Side-chain swaps in a minibinder against an Asp23/Gls24 family protein

The target is an Asp23/Gls24 family envelope stress response protein from Lachnospiraceae.

Target sequence: MAENTFTVEEGVTVTDEVMAAIAGLAASDVEGISYIGNGLTRENISHAGASKLSKGIHIIREEDGSITVRLAVVLKYGYEVPKVCHEIQEKVKTNVTNMTGIQVKEVDIRIASVEVNSTGEQA

Starting binder: SSAEEEILKLILEIFESLLGQLKKSKSEKAEKFFKRFIQFVEEMLGDNPEVKKLLEEMKKEFEEYISQ

In silico complex, binder last:
Amino acid sequence: MAENTFTVEEGVTVTDEVMAAIAGLAASDVEGISYIGNGLTRENISHAGASKLSKGIHIIREEDGSITVRLAVVLKYGYEVPKVCHEIQEKVKTNVTNMTGIQVKEVDIRIASVEVNSTGEQA
Amino acid sequence: SSAEEEILKLILEIFESLLGQLKKSKSEKAEKFFKRFIQFVEEMLGDNPEVKKLLEEMKKEFEEYISQ
């Protein structure tokens, strides 16, 4: 049996991959995210084999049974970064725990890049 | 759009994993968890027409499984 599973209910397990996907869904509801990833370009995406790359989410198991969710995100231009990050952290913590019963100790956000508006503004 | 495609693939990936668990465990708790997942997606992304369409397919597949 894979050691990378969580028991979320009696008789129900989820993998780290599923945990990461749930976290990604929760984060995707936050306004200001362009996509989840490590600042991937079209070139990188092609080389990595898929534009829907590994979601940019890593699940870290803590000794007390909680998890830390590590997210790499690309943010949209024009949003307040600290506010967006706080909302991501809140949404991920709340929704992952509500869905799975697993406590989220920390949500670490890495901002891989901030998109610029292609209409020619470098603000 | 690629953002919508990624969201739909995330939903599908989770759905396939949970359905596989349901087929393996055959418990009411697994069925309950699967229902919670569908509700979770509906609450988060139910306004998206493509997600709503996917949700209807997922609900249908789930109901067909249970009625066995």
């Amino acid at each position: 049996m894979a050691e990378n599973t969580f028991t979320v209910e009696e008789g129900v397990t989820v993998t780290d991959e599923v945990m990461a996907a749930i976290a990604g869904l929760a984060a995707s509801d936050v306004e200001g995210i362009s996509y989840i990833g490590n600042g991937l370009t079209r070139e990188n995406i092609s080389h990595a084999g898929a534009s829907k790359l590994s979601k940019g989410i890593h699940i870290i198991r803590e000794e007390d049974g909680s998890i830390t969710v590590r997210l790499a995100v690309v943010l949209k231009y024009g949003y307040e970064v600290p506010k967006v990050c706080h909302e991501i952290q809140e949404k991920v913590k709340t929704n992952v725990t509500n869905m799975t019963g697993i406590q989220v100790k920390e949500v670490d956000i890495r901002i891989a890049s901030v998109e610029v508006n292609s209409t020619g503004e470098q603000a | 759009s690629s953002a919508e495609e990624e969201i739909l693939k995330l939903i599908l990936e989770i759905f396939e994993s949970l359905l596989g668990q349901l087929k393996k465990s055959k418990s009411e708790k697994a069925e309950k968890f699967f229902k919670r997942f569908i509700q979770f997606v509906e609450e988060m992304l139910g306004d998206n027409p493509e997600v709503k369409k996917l949700l209807e397919e997922m609900k249908k597949e789930f109901e067909e499984y249970i009625s066995q």

All structures and binding effects described here come from computation rather than measurement.

Round 1 applies L18Q + F33L to the starting binder, the first incumbent. L18 grazes target V14, while F33 lies against target V8, V12, V14 and M99. The variant is predicted to attach far less firmly. No reliable pose emerges, perhaps because both swaps reduce nonpolar surface.

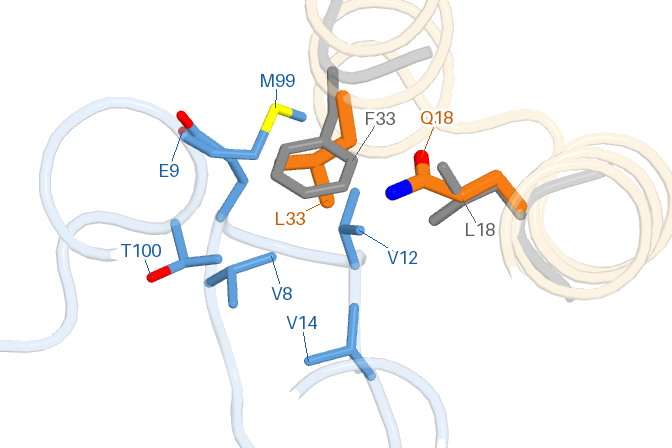
F33L + L18Q overlaid on the earlier pose near target V8, V12, V14 and M99, with old side chains gray, new ones orange and target residues blue. Only one of the repeated predictions is pictured each time, with dashes for its possible hydrogen bonds; the text counts only contacts that most of the models share.

Round 2 tries S2Q + I14V + K29R + F33Y. S2 has no steady partner, I14 touches target A21, I22 and L25, K29 pairs with target E10, and F33 covers its nonpolar patch. The computed result is much worse, with no dependable pose. Burying tyrosine's hydroxyl could be costly, but no swap is isolated.

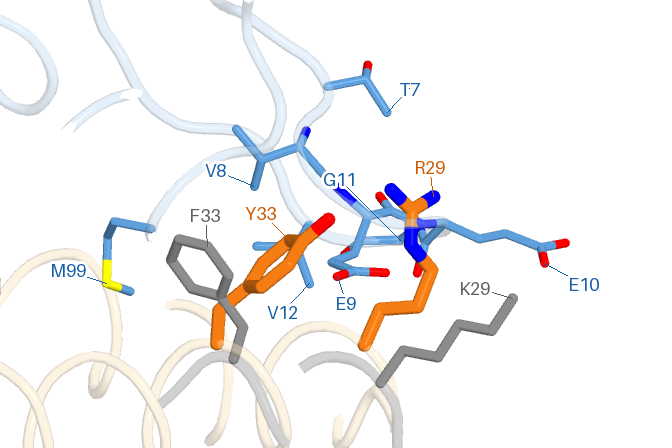
F33Y + K29R overlaid on the earlier pose near target V8, E10, V12 and M99.

Round 3 makes M44N, where methionine meets target D29 and N95. Prediction places it about level with the incumbent, which stays. Asparagine retains only D29, suggesting that this polar spot does not require a long nonpolar chain.

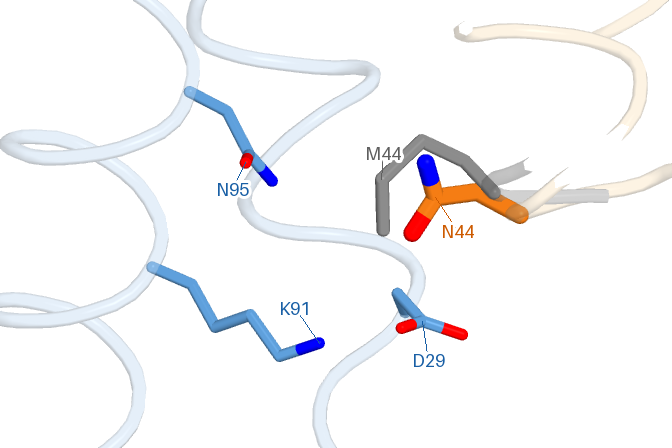
M44N beside target D29 and N95.

Round 4 tests L18R + F37Y + V41T + L45M. F37 rests on target M99, and the others brush the target: L18 at V14, V41 at L25, and L45 at L25 and S28. Predicted affinity turns out far lower. The pose is unresolved, possibly because polar groups disturb nonpolar packing at the interface or between the binder's helices.

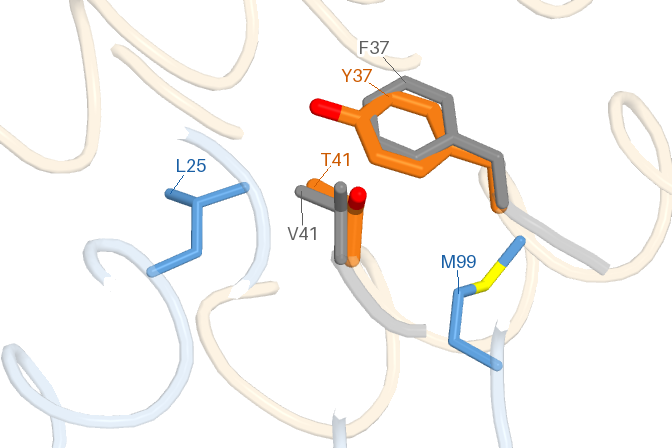
F37Y + V41T overlaid on the earlier pose near target L25 and M99.

Round 5 introduces L10R + L45F. L10 touches target A21, L25 and K55, while L45 just reaches target L25 and S28. The pair yields a stronger predicted binder and becomes the incumbent. R10 lies along target A21, G24 and L25, and F45 settles against L25 and S28, although binder F40 loses target I22 and A26. Arginine's long stem and the larger ring probably suit this helix face of mostly small or nonpolar residues, but their shares cannot be separated.

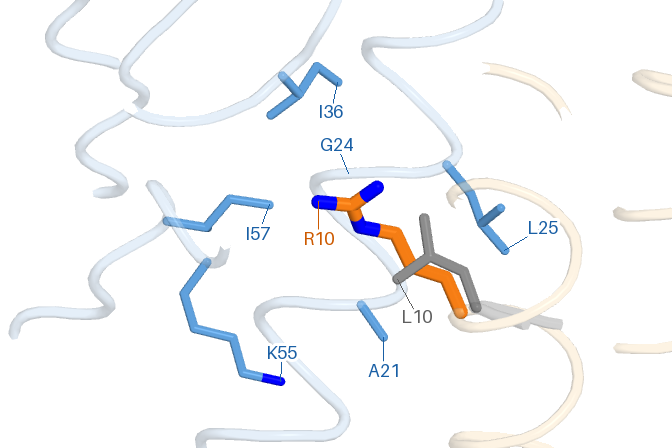
L10R beside target A21, G24, L25 and K55.

Round 6 tries E6V + I11N + R36V + F45N. E6 touches target Y35, I11 and F45 both meet target L25, and R36 forms a salt bridge with target E9 and a hydrogen bond to the M99 backbone. Attachment is expected to be much weaker. No credible pose forms, plausibly because valine cannot make arginine's bonds and asparagines cover leucine poorly.

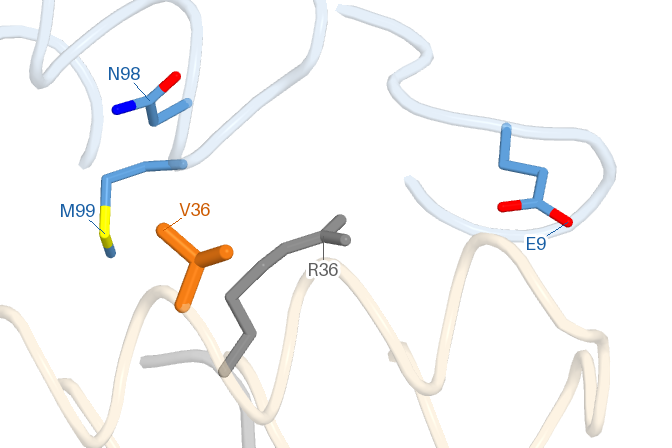
R36V near target E9, N98 and M99.

Round 7 tests A3V + E13R + A30S + F40K. A3 and A30 skim target S34 and V12 respectively, E13 sits near the like-charged target E17, and F40 contacts target L25, N95 and M99. The modelled outcome is far worse, and the pose is uncertain. Placing lysine's charge between nonpolar side chains is one plausible cause.

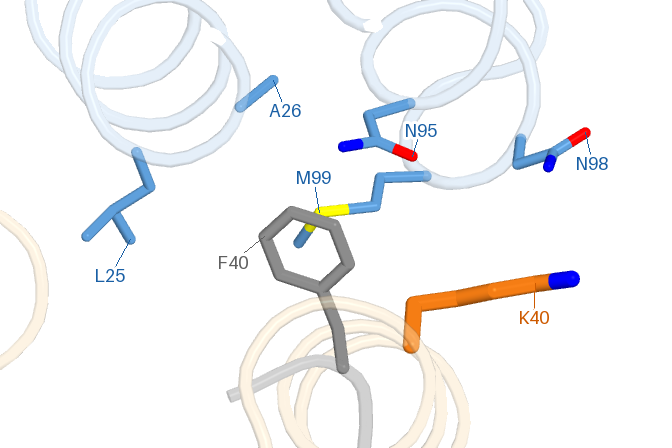
F40K near target L25, N95 and M99.

Round 8 combines F33L + F40M, replacing two rings that share target M99. F33 also touches target V8 and V12, and F40 target L25 and N95. The pair is predicted to fall far below the incumbent, without a trustworthy pose. Both replacements are nonpolar, so shape and size seem to matter too.

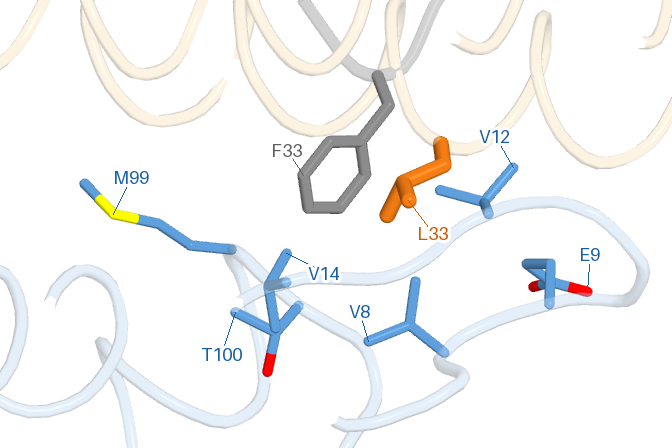
F33L near target V8, V12 and M99.

Round 9 makes F40M + F45A. Both rings touch target L25, with F45 also reaching target S28. Computed affinity drops sharply, and no pose is well supported. Losing both rings probably leaves L25 poorly covered.

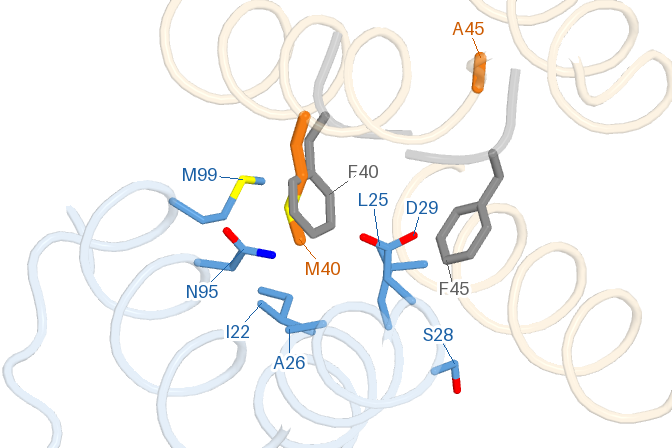
F40M + F45A near target L25, S28, N95 and M99.

Round 10 takes I14V alone. In the binder's first helix, isoleucine touches target V18, A21, I22 and L25. The swap gives a stronger predicted binder and is carried forward. Valine keeps V18 and I22, while binder F37, F40 and M44 gain target L25, I22 and N95 respectively. One carbon fewer may let the second helix seat more closely, so round 2's loss probably involved the accompanying swaps.

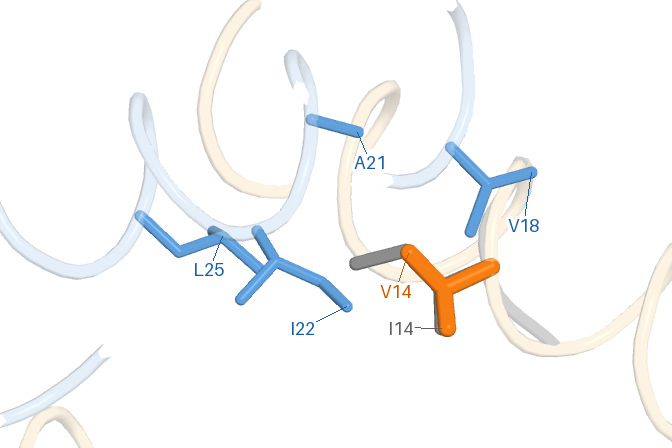
I14V beside target V18, A21, I22 and L25.

Round 11 tries A3V + Q21H + R36T + M44Q. A3 brushes target S34 and Y35, Q21 hydrogen-bonds to the target T13 backbone, R36 holds target E9 and M99, and M44 touches target A26, D29 and N95. The binder is predicted to hold far less firmly. No convincing pose appears, perhaps because the polar links of Q21 and R36 are disturbed together.

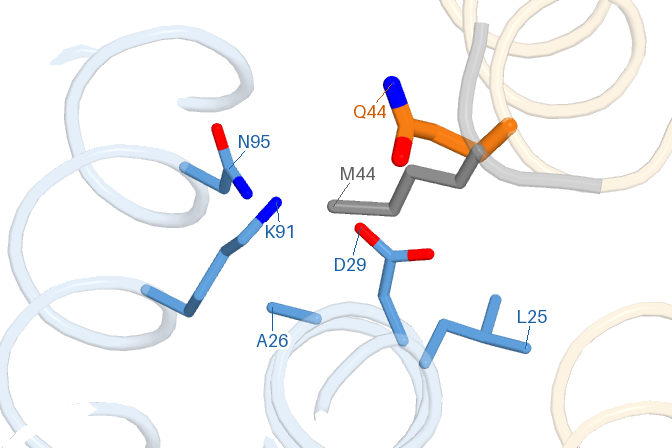
M44Q overlaid on the earlier pose near target A26, D29 and N95.

Round 12 tests E5A + E6I, at two glutamates without steady target partners in the incumbent. The computed result is roughly equivalent, and neither is kept. A5 reaches target I45, and I6 meets target Y35, L40 and I45. The contacts do not explain why this added packing brings no gain.

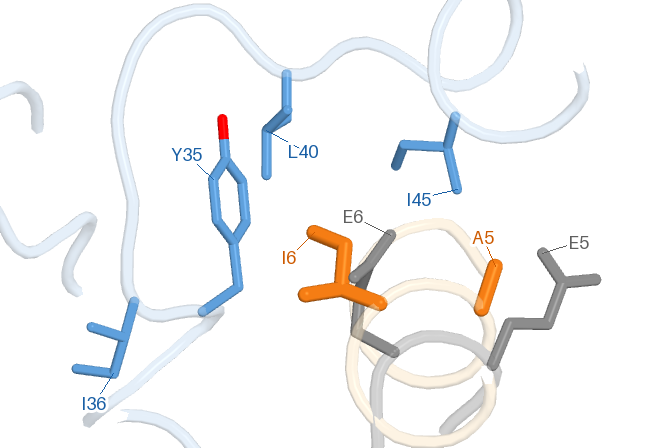
E6I + E5A beside target Y35, L40 and I45.

Round 13 makes E13M + V14N + R36L + F37L. E13 lightly touches target E17, V18, A21 and K55, V14 meets target V18 and I22, R36 bonds to target E9 and M99, and F37 contacts target L25 and M99. Prediction puts the variant far beneath the incumbent, with no settled pose. A buried amide, a lost salt bridge and a missing ring could each contribute.

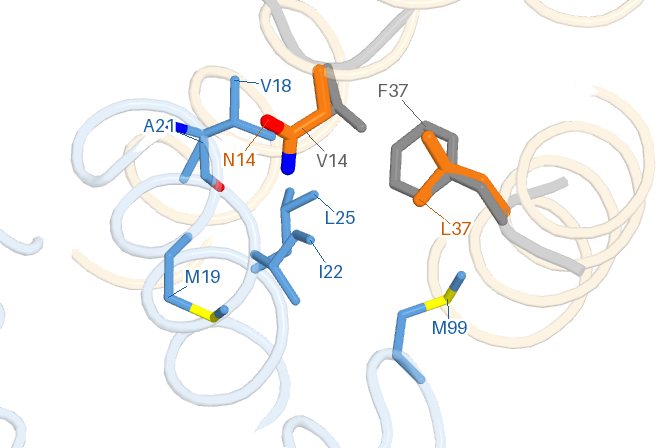
V14N + F37L overlaid on the earlier pose near target V18, I22, L25 and M99.

Round 14 isolates F33L. The ring spans target V8, E9, V12 and M99. Predicted affinity comes out much lower. Leucine keeps only M99, while binder F40 loses target I22 and binder M44 loses target N95. In this binder, the ring seems necessary to reach the target's strands.

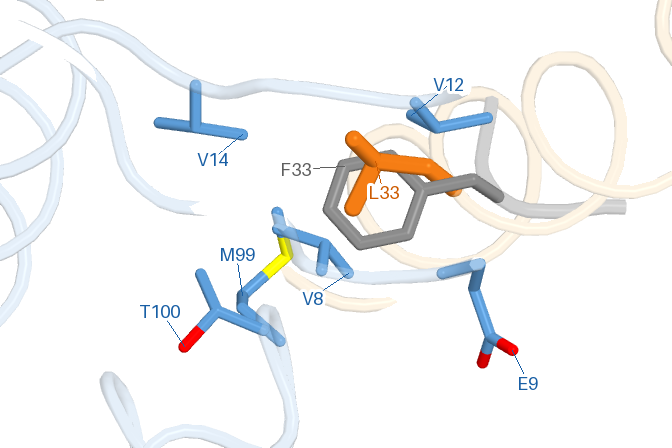
F33L beside target V8, E9, V12 and M99.

Round 15 introduces S2L + K9E + S17Y + K53E. S2 and S17 graze target E121 and V18 respectively, and neither lysine has a steady target partner. The set makes a stronger predicted binder and becomes the incumbent. Y17 lies across target T13, V14, T15 and V18 and hydrogen-bonds to the T13 backbone. Binder L2 meets target Y35, binder E9 pairs with target K55, and E53 remains unengaged. Tyrosine's ring and hydroxyl appear to suit a partly polar strand, though the gain belongs to the whole set.

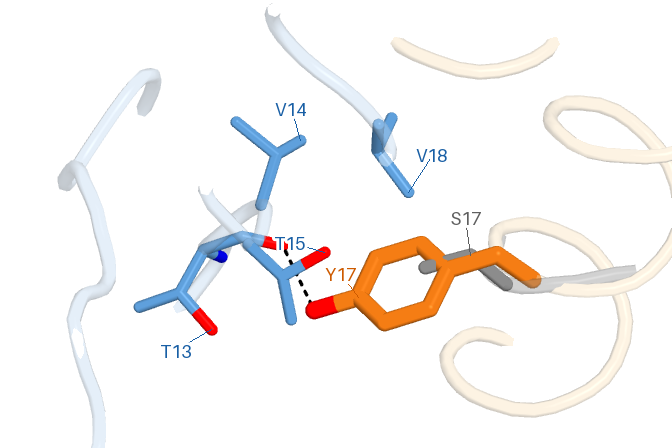
S17Y beside target T13, V14, T15 and V18.

Round 16 pairs F33L + M44L. F33 now touches target V8, E9, V12, V14 and M99, and M44 target A26, D29 and N95. Attachment is expected to be about equally firm, and the incumbent stays. L44 retains only D29, but L33 keeps V8, V12 and M99, more than in round 14. Binder Y17 may now steady that region enough for leucine to serve.

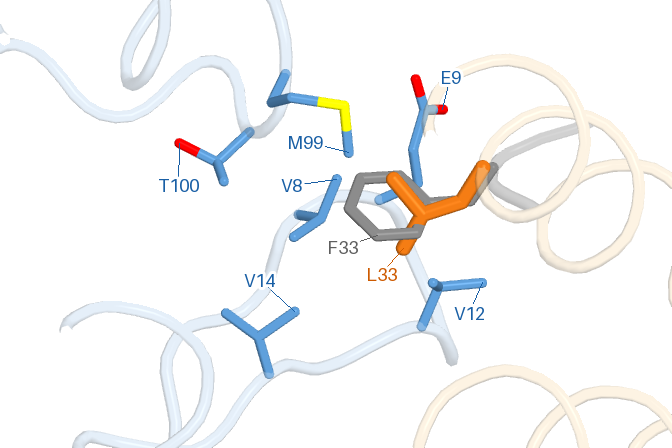
F33L beside target V8, V12, V14 and M99.

Round 17 tries E13K + F33L. E13 forms a salt bridge with target K55, and F33 covers the same patch as before. The modelled result is about equivalent, so neither is adopted. K13 pairs with target E17 instead and touches target L53, while L33 again holds V8, V12 and M99. With both charges nearby, one salt bridge can apparently replace the other.

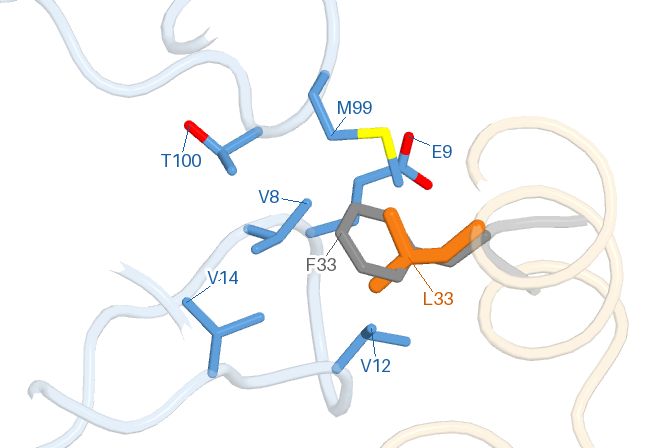
F33L near target V8, V12 and M99.

Round 18 tests E13R + L18F. E13 pairs with target K55, and L18 skims target V14. The variant is predicted to rank far below the incumbent. R13 finds no steady partner, F18 presses against target V14, and binder R36 and M44 lose target E9 and N95 respectively. Since lysine is tolerated at position 13, charge alone is an unlikely explanation, and the bulkier F18 may displace the second helix.

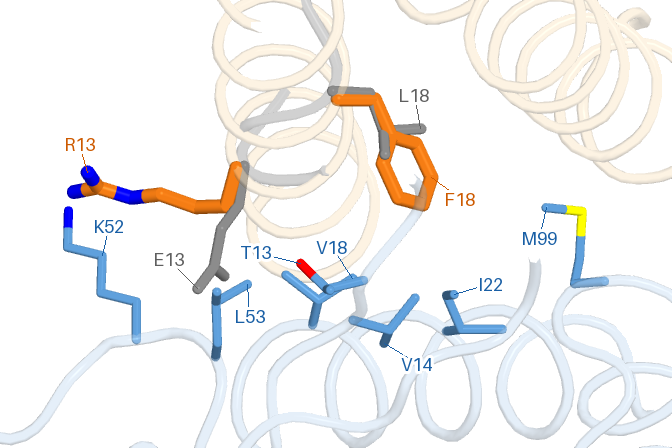
E13R + L18F near target V14, V18 and L53.

The best design is that of round 15, carrying S2L + K9E + L10R + I14V + S17Y + L45F + K53E. It is predicted to bind far better than the start, with a confidently modelled interface.

Final binder: SLAEEEILERILEVFEYLLGQLKKSKSEKAEKFFKRFIQFVEEMFGDNPEVKELLEEMKKEFEEYISQ

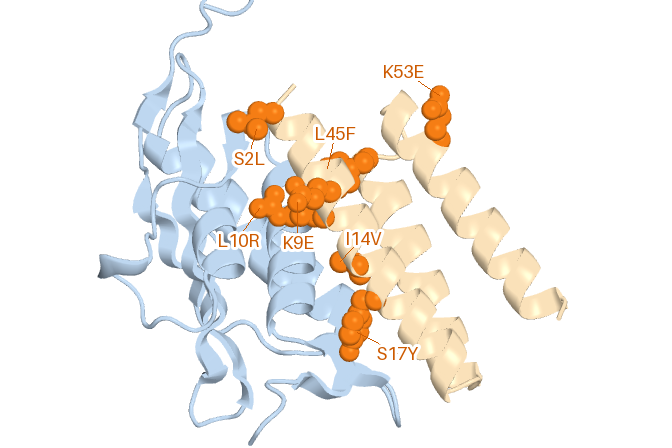
The final complex, with the target pale blue, the binder pale orange and side chains changed from the start as orange spheres.

The predictions favor a nonpolar core over target V18, I22, L25 and M99, supplied by binder I11, V14, F37, F40 and F45. At position 14, valine does better than isoleucine. Phenylalanine is the safest choice at 33, facing target V8 and V12, since leucine is tolerated only in variants that also carry the round 15 swaps.

Around this core, the favored binder has R10 along the target's helix, Y17 and Q21 bonding to the target T13 backbone, L2 against target Y35, R36 and K29 opposite target E9 and E10, and glutamates at 9 and 13 near target K55. Positions 5, 6 and 44 allow some variation. The predictions disfavor polar or charged groups in the core, removing its rings, and replacing L18 or R36, although these cautions rest on combined swaps.